# Mutating a minibinder against a Streptomyces DUF4440 protein

The target is a DUF4440 domain-containing protein from Streptomyces: MTDRTSAISAAIRAELRLLDRAVRSSPALLAELLHPDFREFGSSGREWDRASVIAMLTEQGGASAPPPITTSKMRGVRLAPDVVQLTYDSDSNGRRAHRSSLWRLTDGRWLLFFHQGTLFD

The starting design is a 64-residue minibinder: NRRRMTNLEEAREFLRKRRQRHEEFERLKAELRRQGSPRLAAVEAEEAAEQARDQDYYYKNFAQ

Backbone model:
Amino acid sequence: MTDRTSAISAAIRAELRLLDRAVRSSPALLAELLHPDFREFGSSGREWDRASVIAMLTEQGGASAPPPITTSKMRGVRLAPDVVQLTYDSDSNGRRAHRSSLWRLTDGRWLLFFHQGTLFD
Amino acid sequence: NRRRMTNLEEAREFLRKRRQRHEEFERLKAELRRQGSPRLAAVEAEEAAEQARDQDYYYKNFAQ
């Protein structure tokens, strides 16, 4: 029934799920979207791997809950049959970053393999 | 050379300090309410300002 699903559309939907507050608060949901070898360079300049990013994201809460994240200029390029690159800008309470994500098709699922953010302004 | 704190350890320490500050503000606010003190509004403003600075620090130092 998903006759018109494209790799780029699937990766974009998955990226937007990772930005959803409920997903970012759930270790199980995050684990479903992150590649086993996931790594990132955060917009803060810090490196995170799958385990540490899940812990960092899900241990924020209550008075420490971060503002919502919005996106703009989302675009995707299919670099290979099993690799999509996304680029976009993020905004959280006026703090903006350029973003790049690499999604890999792994066992029938698109999983985030690498992410990088760069603060601007 | 010497082992450094991991990124996760630093993030956890920051969050621990924020929880401690939250509890301190809650205790002070509760006391000022019991007293009917006019200082309550100033303390709430200080708390809000500190929370804003902490969120900015978090974004610049720990955010993805």

The site includes a target strand carrying R46 and W48, the neighbouring S43–S44 loop, and a helix bearing M56, E59 and Q60 that leads into a loop from G61 to P67. The binder meets it with two helices and a short tail. Its first helix pairs charges with target R46 and E59, its second reaches target Q60 and R95, and its tail hydrogen-bonds to target S43 and S44.

All structures and binding effects here are computed, not measured. Each variant is built on the best design so far, called the template, and compared with it.

## R12M + F62T

What does R12M + F62T do to complex formation? It is predicted to be strongly disfavoured. In the template, binder R12 forms a salt bridge with target E59, and binder F62 rests against target R46. The mutations remove a charge and a ring together, and the variant cannot be placed reliably, so either loss could be responsible.

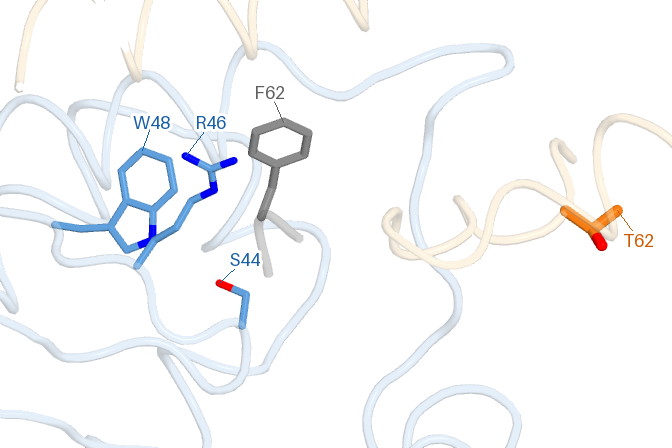
F62T, overlaid on the template's pose near target S44, R46 and W48, with the old side chain gray, the new one orange and target residues blue. Throughout, dashed lines are the polar contacts of just the one model drawn; the discussion ignores those that don't recur across predictions.

## R18K + F62P

Would R18K + F62P tighten or loosen the grip on the target? Loosen it considerably, the prediction says. Binder R18 only grazes the target, whereas F62 lies against target R46. No dependable binding geometry emerges, but proline is a reasonable suspect because it removes the ring and can distort a helix.

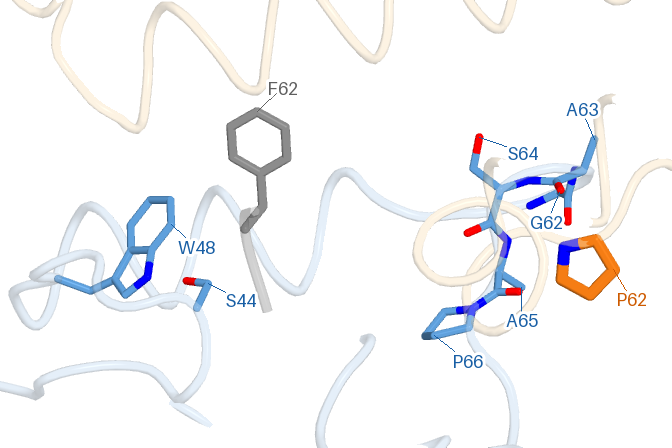
F62P, overlaid on the template's pose near target S44, W48 and G62 to P66.

## N7Q + R18M + K60M + A63M

Does N7Q + R18M + K60M + A63M affect binding? It seems to: predicted binding weakens sharply. Binder N7 hydrogen-bonds to target R46 and the E47 backbone, while the backbone of binder A63 holds target S44. The other two positions make little contact. Longer side chains might upset those bonds, though the variant's placement is too uncertain to tell.

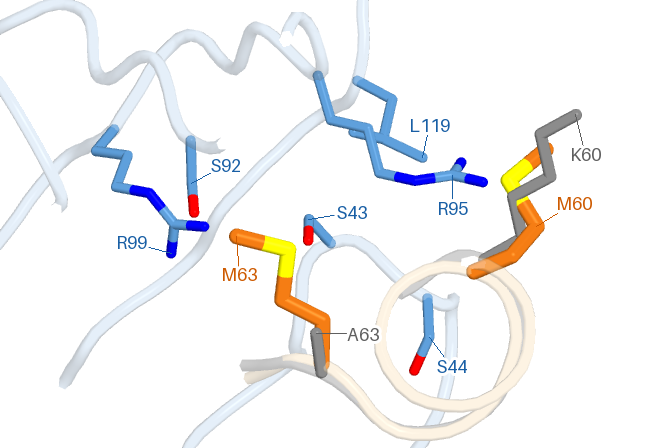
A63M and K60M with target S43, S44, R95 and R99.

## Q64Y

Would you expect Q64Y to destabilise the complex? No, the complex is likely much more stable. Binder Q64 hydrogen-bonds to target R24 and E40. Tyrosine instead settles among target I69, S92, R95 and L119 and hydrogen-bonds to S90, while its backbone still holds target S43 and R99.

A ring with a polar tip plausibly suits this mixed surface. The whole binder also shifts, bringing its Q55 to target S64 and breaking its D56 salt bridge with target R95. This variant becomes the template.

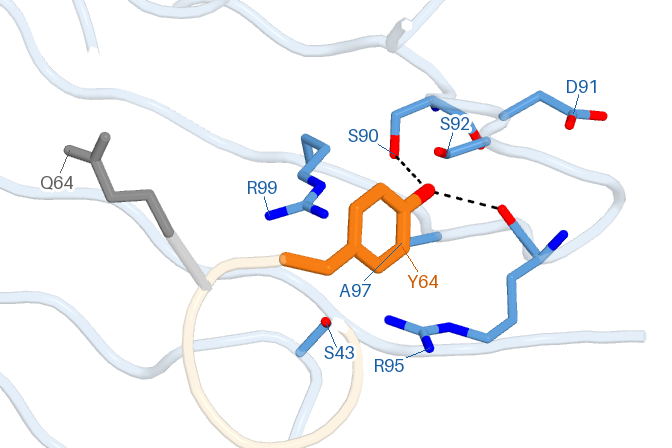
Q64Y near target S90, S92, R95 and R99, with the old binder overlaid on the new pose.

## Y58F + K60A + A63G + Y64N

Is binding preserved, improved or reduced after Y58F + K60A + A63G + Y64N? Roughly preserved, by prediction. Binder F58 loses a hydrogen bond to the target M56 backbone, but A60 removes a positive charge beside target R95. As the pose shifts, binder G63 bonds to the backbones of target S43 and S44, and binder N64 reaches target R24 and E40. Gains and losses may cancel, and the template stays.

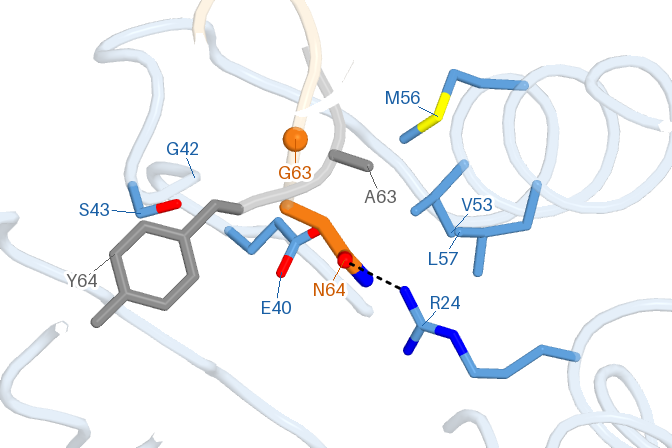
Y64N and A63G near target R24, E40 and S43, with the old binder overlaid on the new pose.

## Y58F

How does complex formation respond to Y58F alone? It is predicted to be heavily disfavoured. The ring still touches target M56 and Q60, but without its hydroxyl it cannot bond to the M56 backbone. The binder shifts, and its Y59 leaves target P66 and P67. Given the previous variant, the hydroxyl's value appears to depend on the surrounding binder residues.

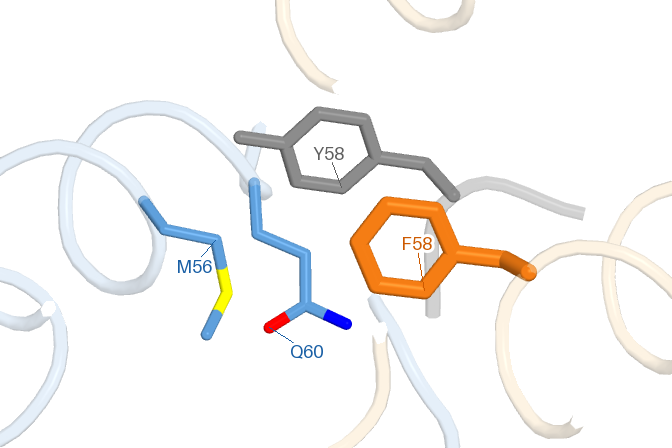
Y58F beside target M56 and Q60.

## R12Y + R18M + N61D + A63T

Does R12Y + R18M + N61D + A63T make the grip tighter or looser? Much looser, in the model. Binder R12 can no longer pair its charge with target E59, and binder R18 loses the group that bonds to the target Q60 backbone. Binder positions 61 and 63 bond through their backbones, so their part is harder to judge without a trustworthy structure.

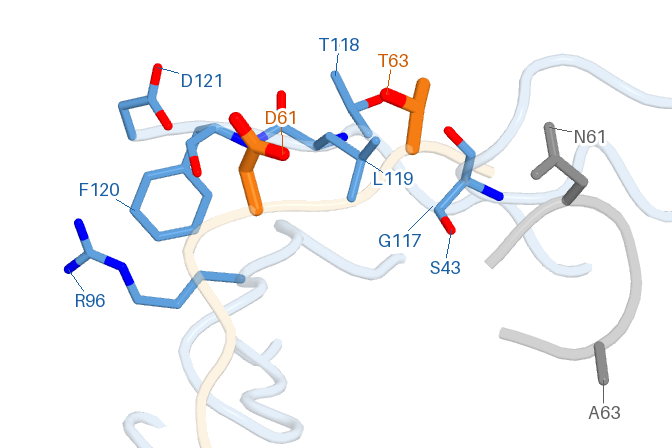
A63T and N61D, overlaid on the template's pose near target S43, R96 and G117 to D121.

## N7Y + E10I + F62G + A63L

Will N7Y + E10I + F62G + A63L change how the binder binds? Apparently so: modelled binding is far weaker. Binder N7, E10 and F62 surround target R46 with a hydrogen bond, a salt bridge and an aromatic ring. Replacing all three may dismantle that cluster, although no reliable pose is available to show it.

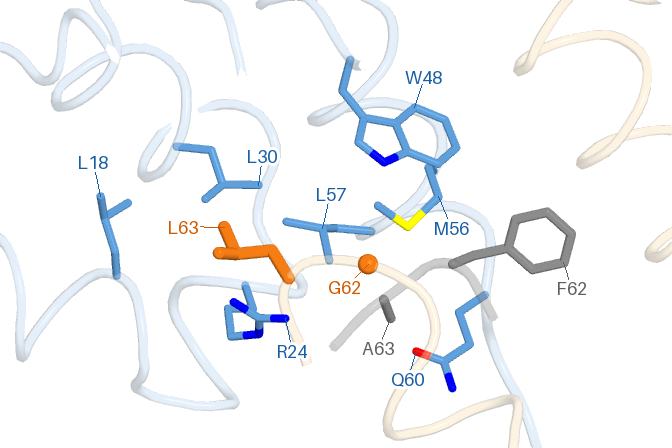
A63L and F62G, overlaid on the template's pose near target R24, W48, M56 and L57.

## Q55W

Is Q55W likely to destabilise the complex? Yes, it is predicted to do so severely. Binder Q55 hydrogen-bonds to both the side chain and backbone of target S64. Tryptophan is bulkier and lacks that two-way amide, so it may not fit the loop as this template presents it. The variant finds no convincing placement.

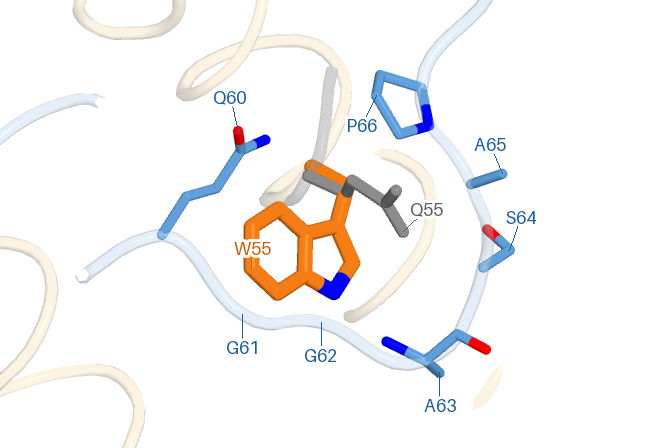
Q55W, overlaid on the template's pose along target Q60 to P66.

## N7D + Q55S + A63L + Y64F

After N7D + Q55S + A63L + Y64F, is binding maintained, improved or reduced? It is expected to be greatly reduced. Binder D7 gains a salt bridge with target R46, and binder L63 meets target M56 and L57. However, binder S55 loses the bonds to target S64, and binder F64 keeps only a backbone bond to target R99. Those losses probably outweigh the gains.

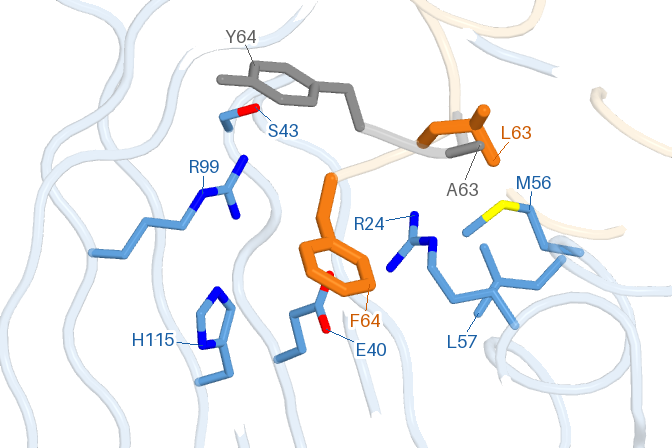
Y64F and A63L with target R24, E40, M56, L57 and R99.

## N7W + Q51V + Y59N + Y64E

What happens to complex formation with N7W + Q51V + Y59N + Y64E? It is predicted to be much less favourable. Binder Y59 and Y64 both lie against target I69 and S92, and both give way to smaller polar residues. Binder N7 also loses its amide, while Q51 has little contact to lose. With the resulting structure uncertain, no single cause stands out.

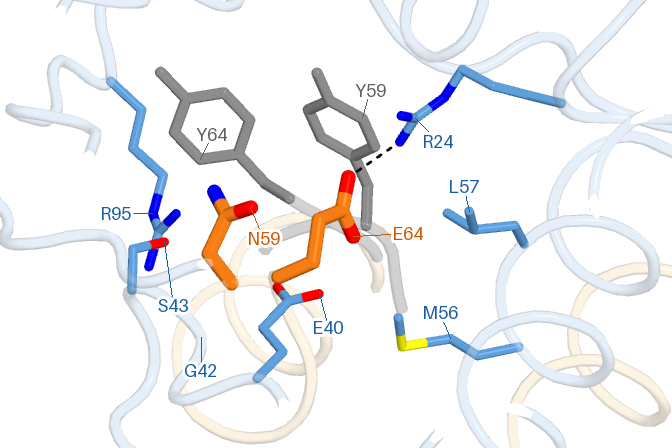
Y64E and Y59N with target R24, E40, S43 and R95.

## Q55W + Y58F + A63G + Y64Q

Would Q55W + Y58F + A63G + Y64Q tighten or loosen the grip? Tighten it, according to the prediction. Binder W55 spreads across target Q60, A65, P66 and P67, hydrogen-bonding to S64 and the A65 backbone. Binder F58 stays against target M56 and Q60, binder G63 bonds to target S44, and binder Q64 returns to target R24 and E40.

Q55W and Y58F each fare badly alone, so the changed tail may let the rings sit differently, or the rings may need each other. All four mutations pass into the new template.

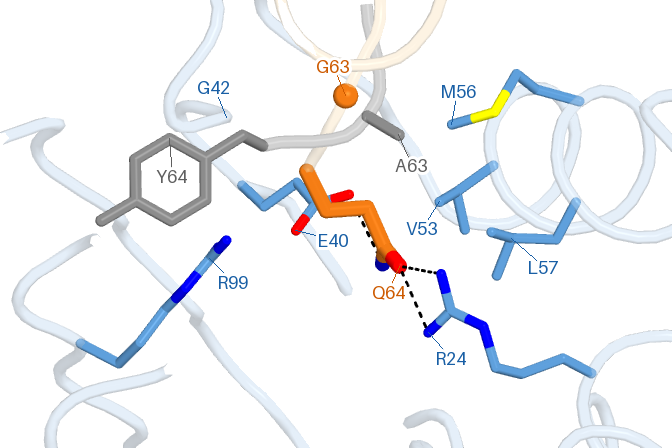
Y64Q and A63G near target R24, E40, V53 and L57, with the old binder overlaid on the new pose.

## D56Q + Y59L

Does D56Q + Y59L make a difference to binding? It seems to: predicted binding improves. Binder position 56 gives up the salt bridge it makes to target R95 in this template and only brushes target N93. Binder L59 keeps the contact with target P67 and adds N93. A compact hydrophobic side chain may fit better between these loops, though neither mutation is tested alone. Both join the template.

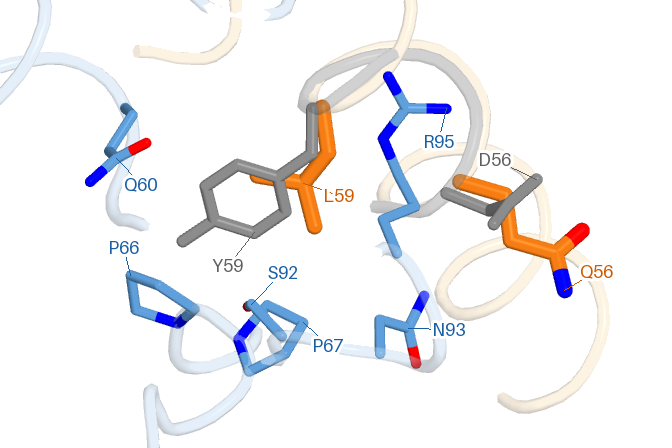
Y59L and D56Q with target P66, P67, N93 and R95.

## A11K + H22I

Should we expect A11K + H22I to destabilise the complex? Yes, it is likely far less stable. Binder A11 sits just within reach of target W48, and binder H22 leans on target A63. Lysine could crowd the interface, or isoleucine could spoil the loop contact, but the modelled arrangement is too doubtful to decide.

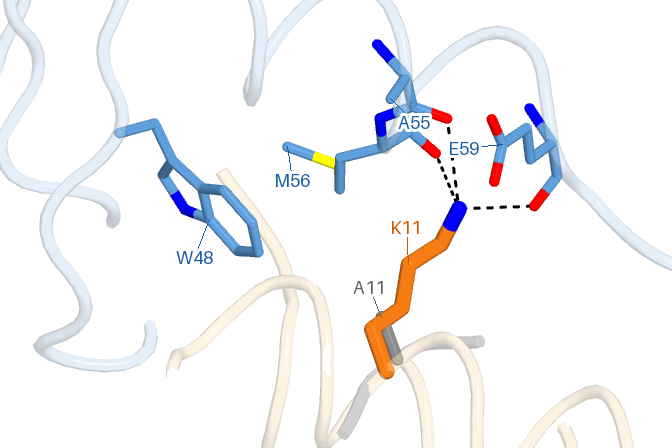
A11K with target W48, A55, M56 and E59.

## W55F

Does W55F preserve, improve or reduce binding? It reduces computed binding substantially. Phenylalanine still reaches target P66 and P67, but loses Q60 and the hydrogen bonds to S64 and A65. Binder H22 and Q51 lose their hold on the same loop. This suggests that tryptophan's broader surface and ring NH provide something a simple aromatic ring cannot.

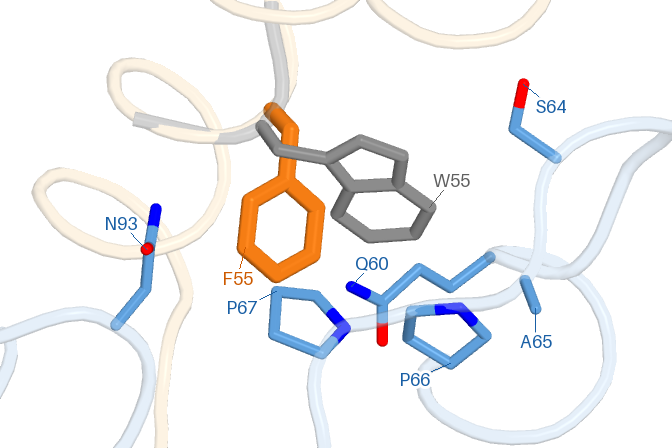
W55F with target Q60 and S64 to P67.

## Q51Y

How does Q51Y bear on complex formation? The complex is predicted to be strongly disfavoured. Binder Q51 touches target S64, whereas tyrosine reaches target P67 and bonds to the A65 backbone. Meanwhile, binder W55 loses its hydrogen bonds to target S64 and A65. The two large side chains seem to compete for one stretch of loop.

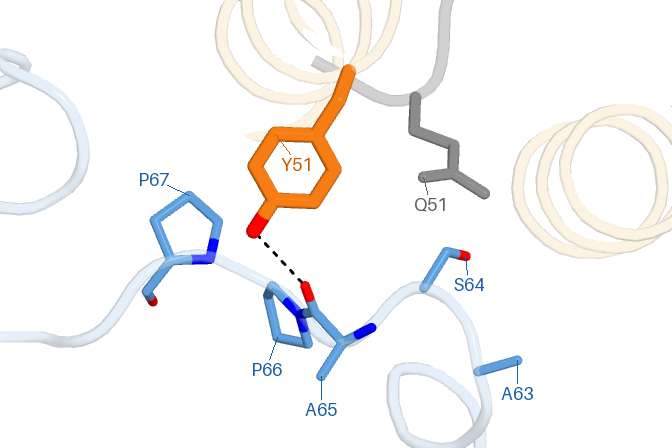
Q51Y beside target A63 to P67.

## N7F

Is the grip tighter or looser with N7F? It is modelled as far looser. Phenylalanine still lies against target R46 and W48, but cannot reproduce asparagine's hydrogen bonds to R46 and the E47 backbone. Binder L8 also slips off target S52 and A55. The small amide probably helps position this end of the helix.

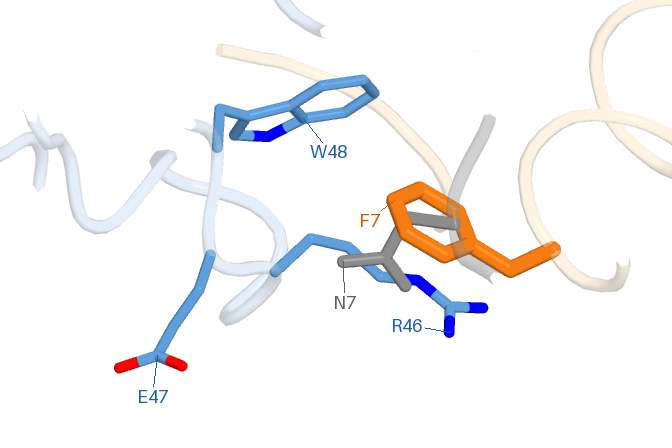
N7F with target R46, E47 and W48.

## L8S + K60A

Does L8S + K60A alter binding? It appears to: predicted binding drops steeply. Binder L8 covers target S52, A55 and M56, while serine reaches only S52. Binder A60 largely withdraws from target R95, and binder R12 loses its salt bridge to target E59. Leucine's loss is the likelier cause, since K60A also appears in an earlier neutral variant, but neither is isolated.

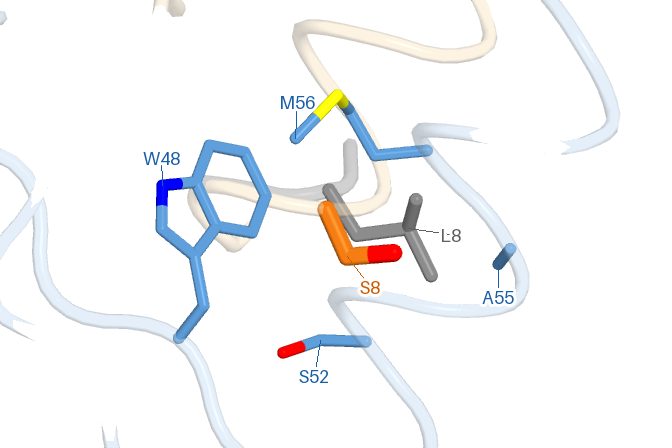
L8S with target W48, S52, A55 and M56.

## N61E + G63N

Would N61E + G63N destabilise the complex? No, stability likely stays about the same. Binder E61 keeps its backbone bond to target R46 and adds a salt bridge, while binder N63 keeps target S44 and adds a backbone bond to S43. Binder Q64 loses touch with target V53. The added bonds bring no clear benefit, and the template is unchanged.

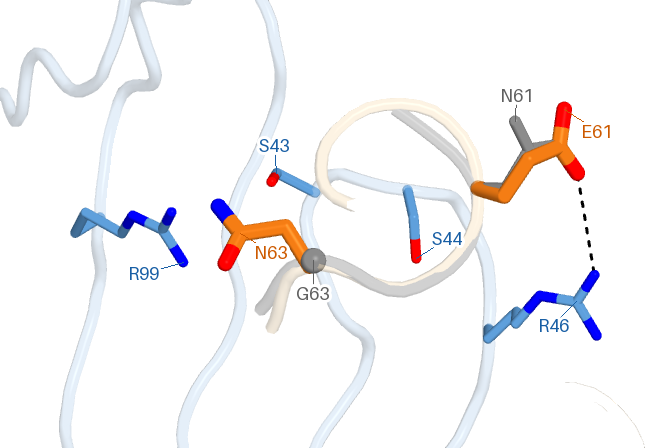
G63N and N61E with target S43, S44, R46 and R99.

## Q55W + D56Q + Y58F + Y59L + A63G

The best design overall carries these five mutations and is predicted to bind far better than the start: NRRRMTNLEEAREFLRKRRQRHEEFERLKAELRRQGSPRLAAVEAEEAAEQARDWQYFLKNFGQ

Its interface is modelled with confidence. Binder position 64 ends as the original glutamine after a spell as tyrosine.

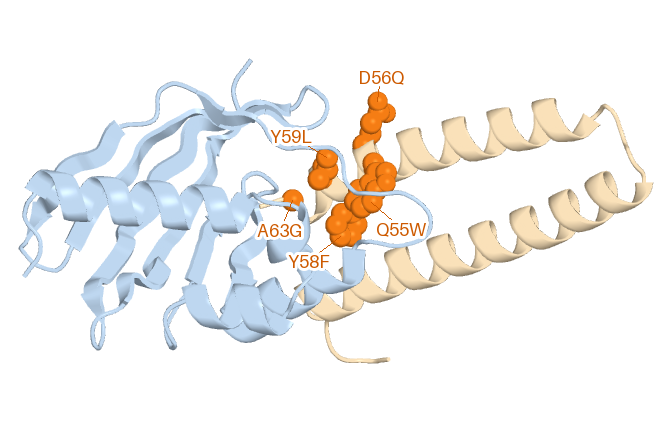
The final complex, with the target pale blue, the binder pale orange and side chains that differ from the start as orange spheres.

## What this target wants from a binder

On the binder's first helix, the predictions favour a small hydrogen-bonding residue at position 7 for target R46 and E47, and probably a hydrophobic one at position 8 for target A55 and M56. Binder E10 and R12 complement target R46 and E59, though neither is tested alone.

On the second helix, they favour tryptophan at 55 against the target's S64–P67 loop, provided it has suitable company, here binder F58, G63 and Q64. Binder Q56 and L59 are favoured as a pair. Binder F62 against target R46 and W48 looks worth keeping, since every combination that replaces it fares poorly.

In the tail, glycine or asparagine at 63 supports backbone bonds to target S44. Position 64 has two modelled options: an amide facing target R24 and E40, or a tyrosine reaching target S90 and S92.

The predictions argue against phenylalanine at binder position 7, shrinking W55 to phenylalanine, or crowding it with tyrosine at 51. They also favour judging the second helix and tail together, because a mutation that hurts alone can belong to a better combination.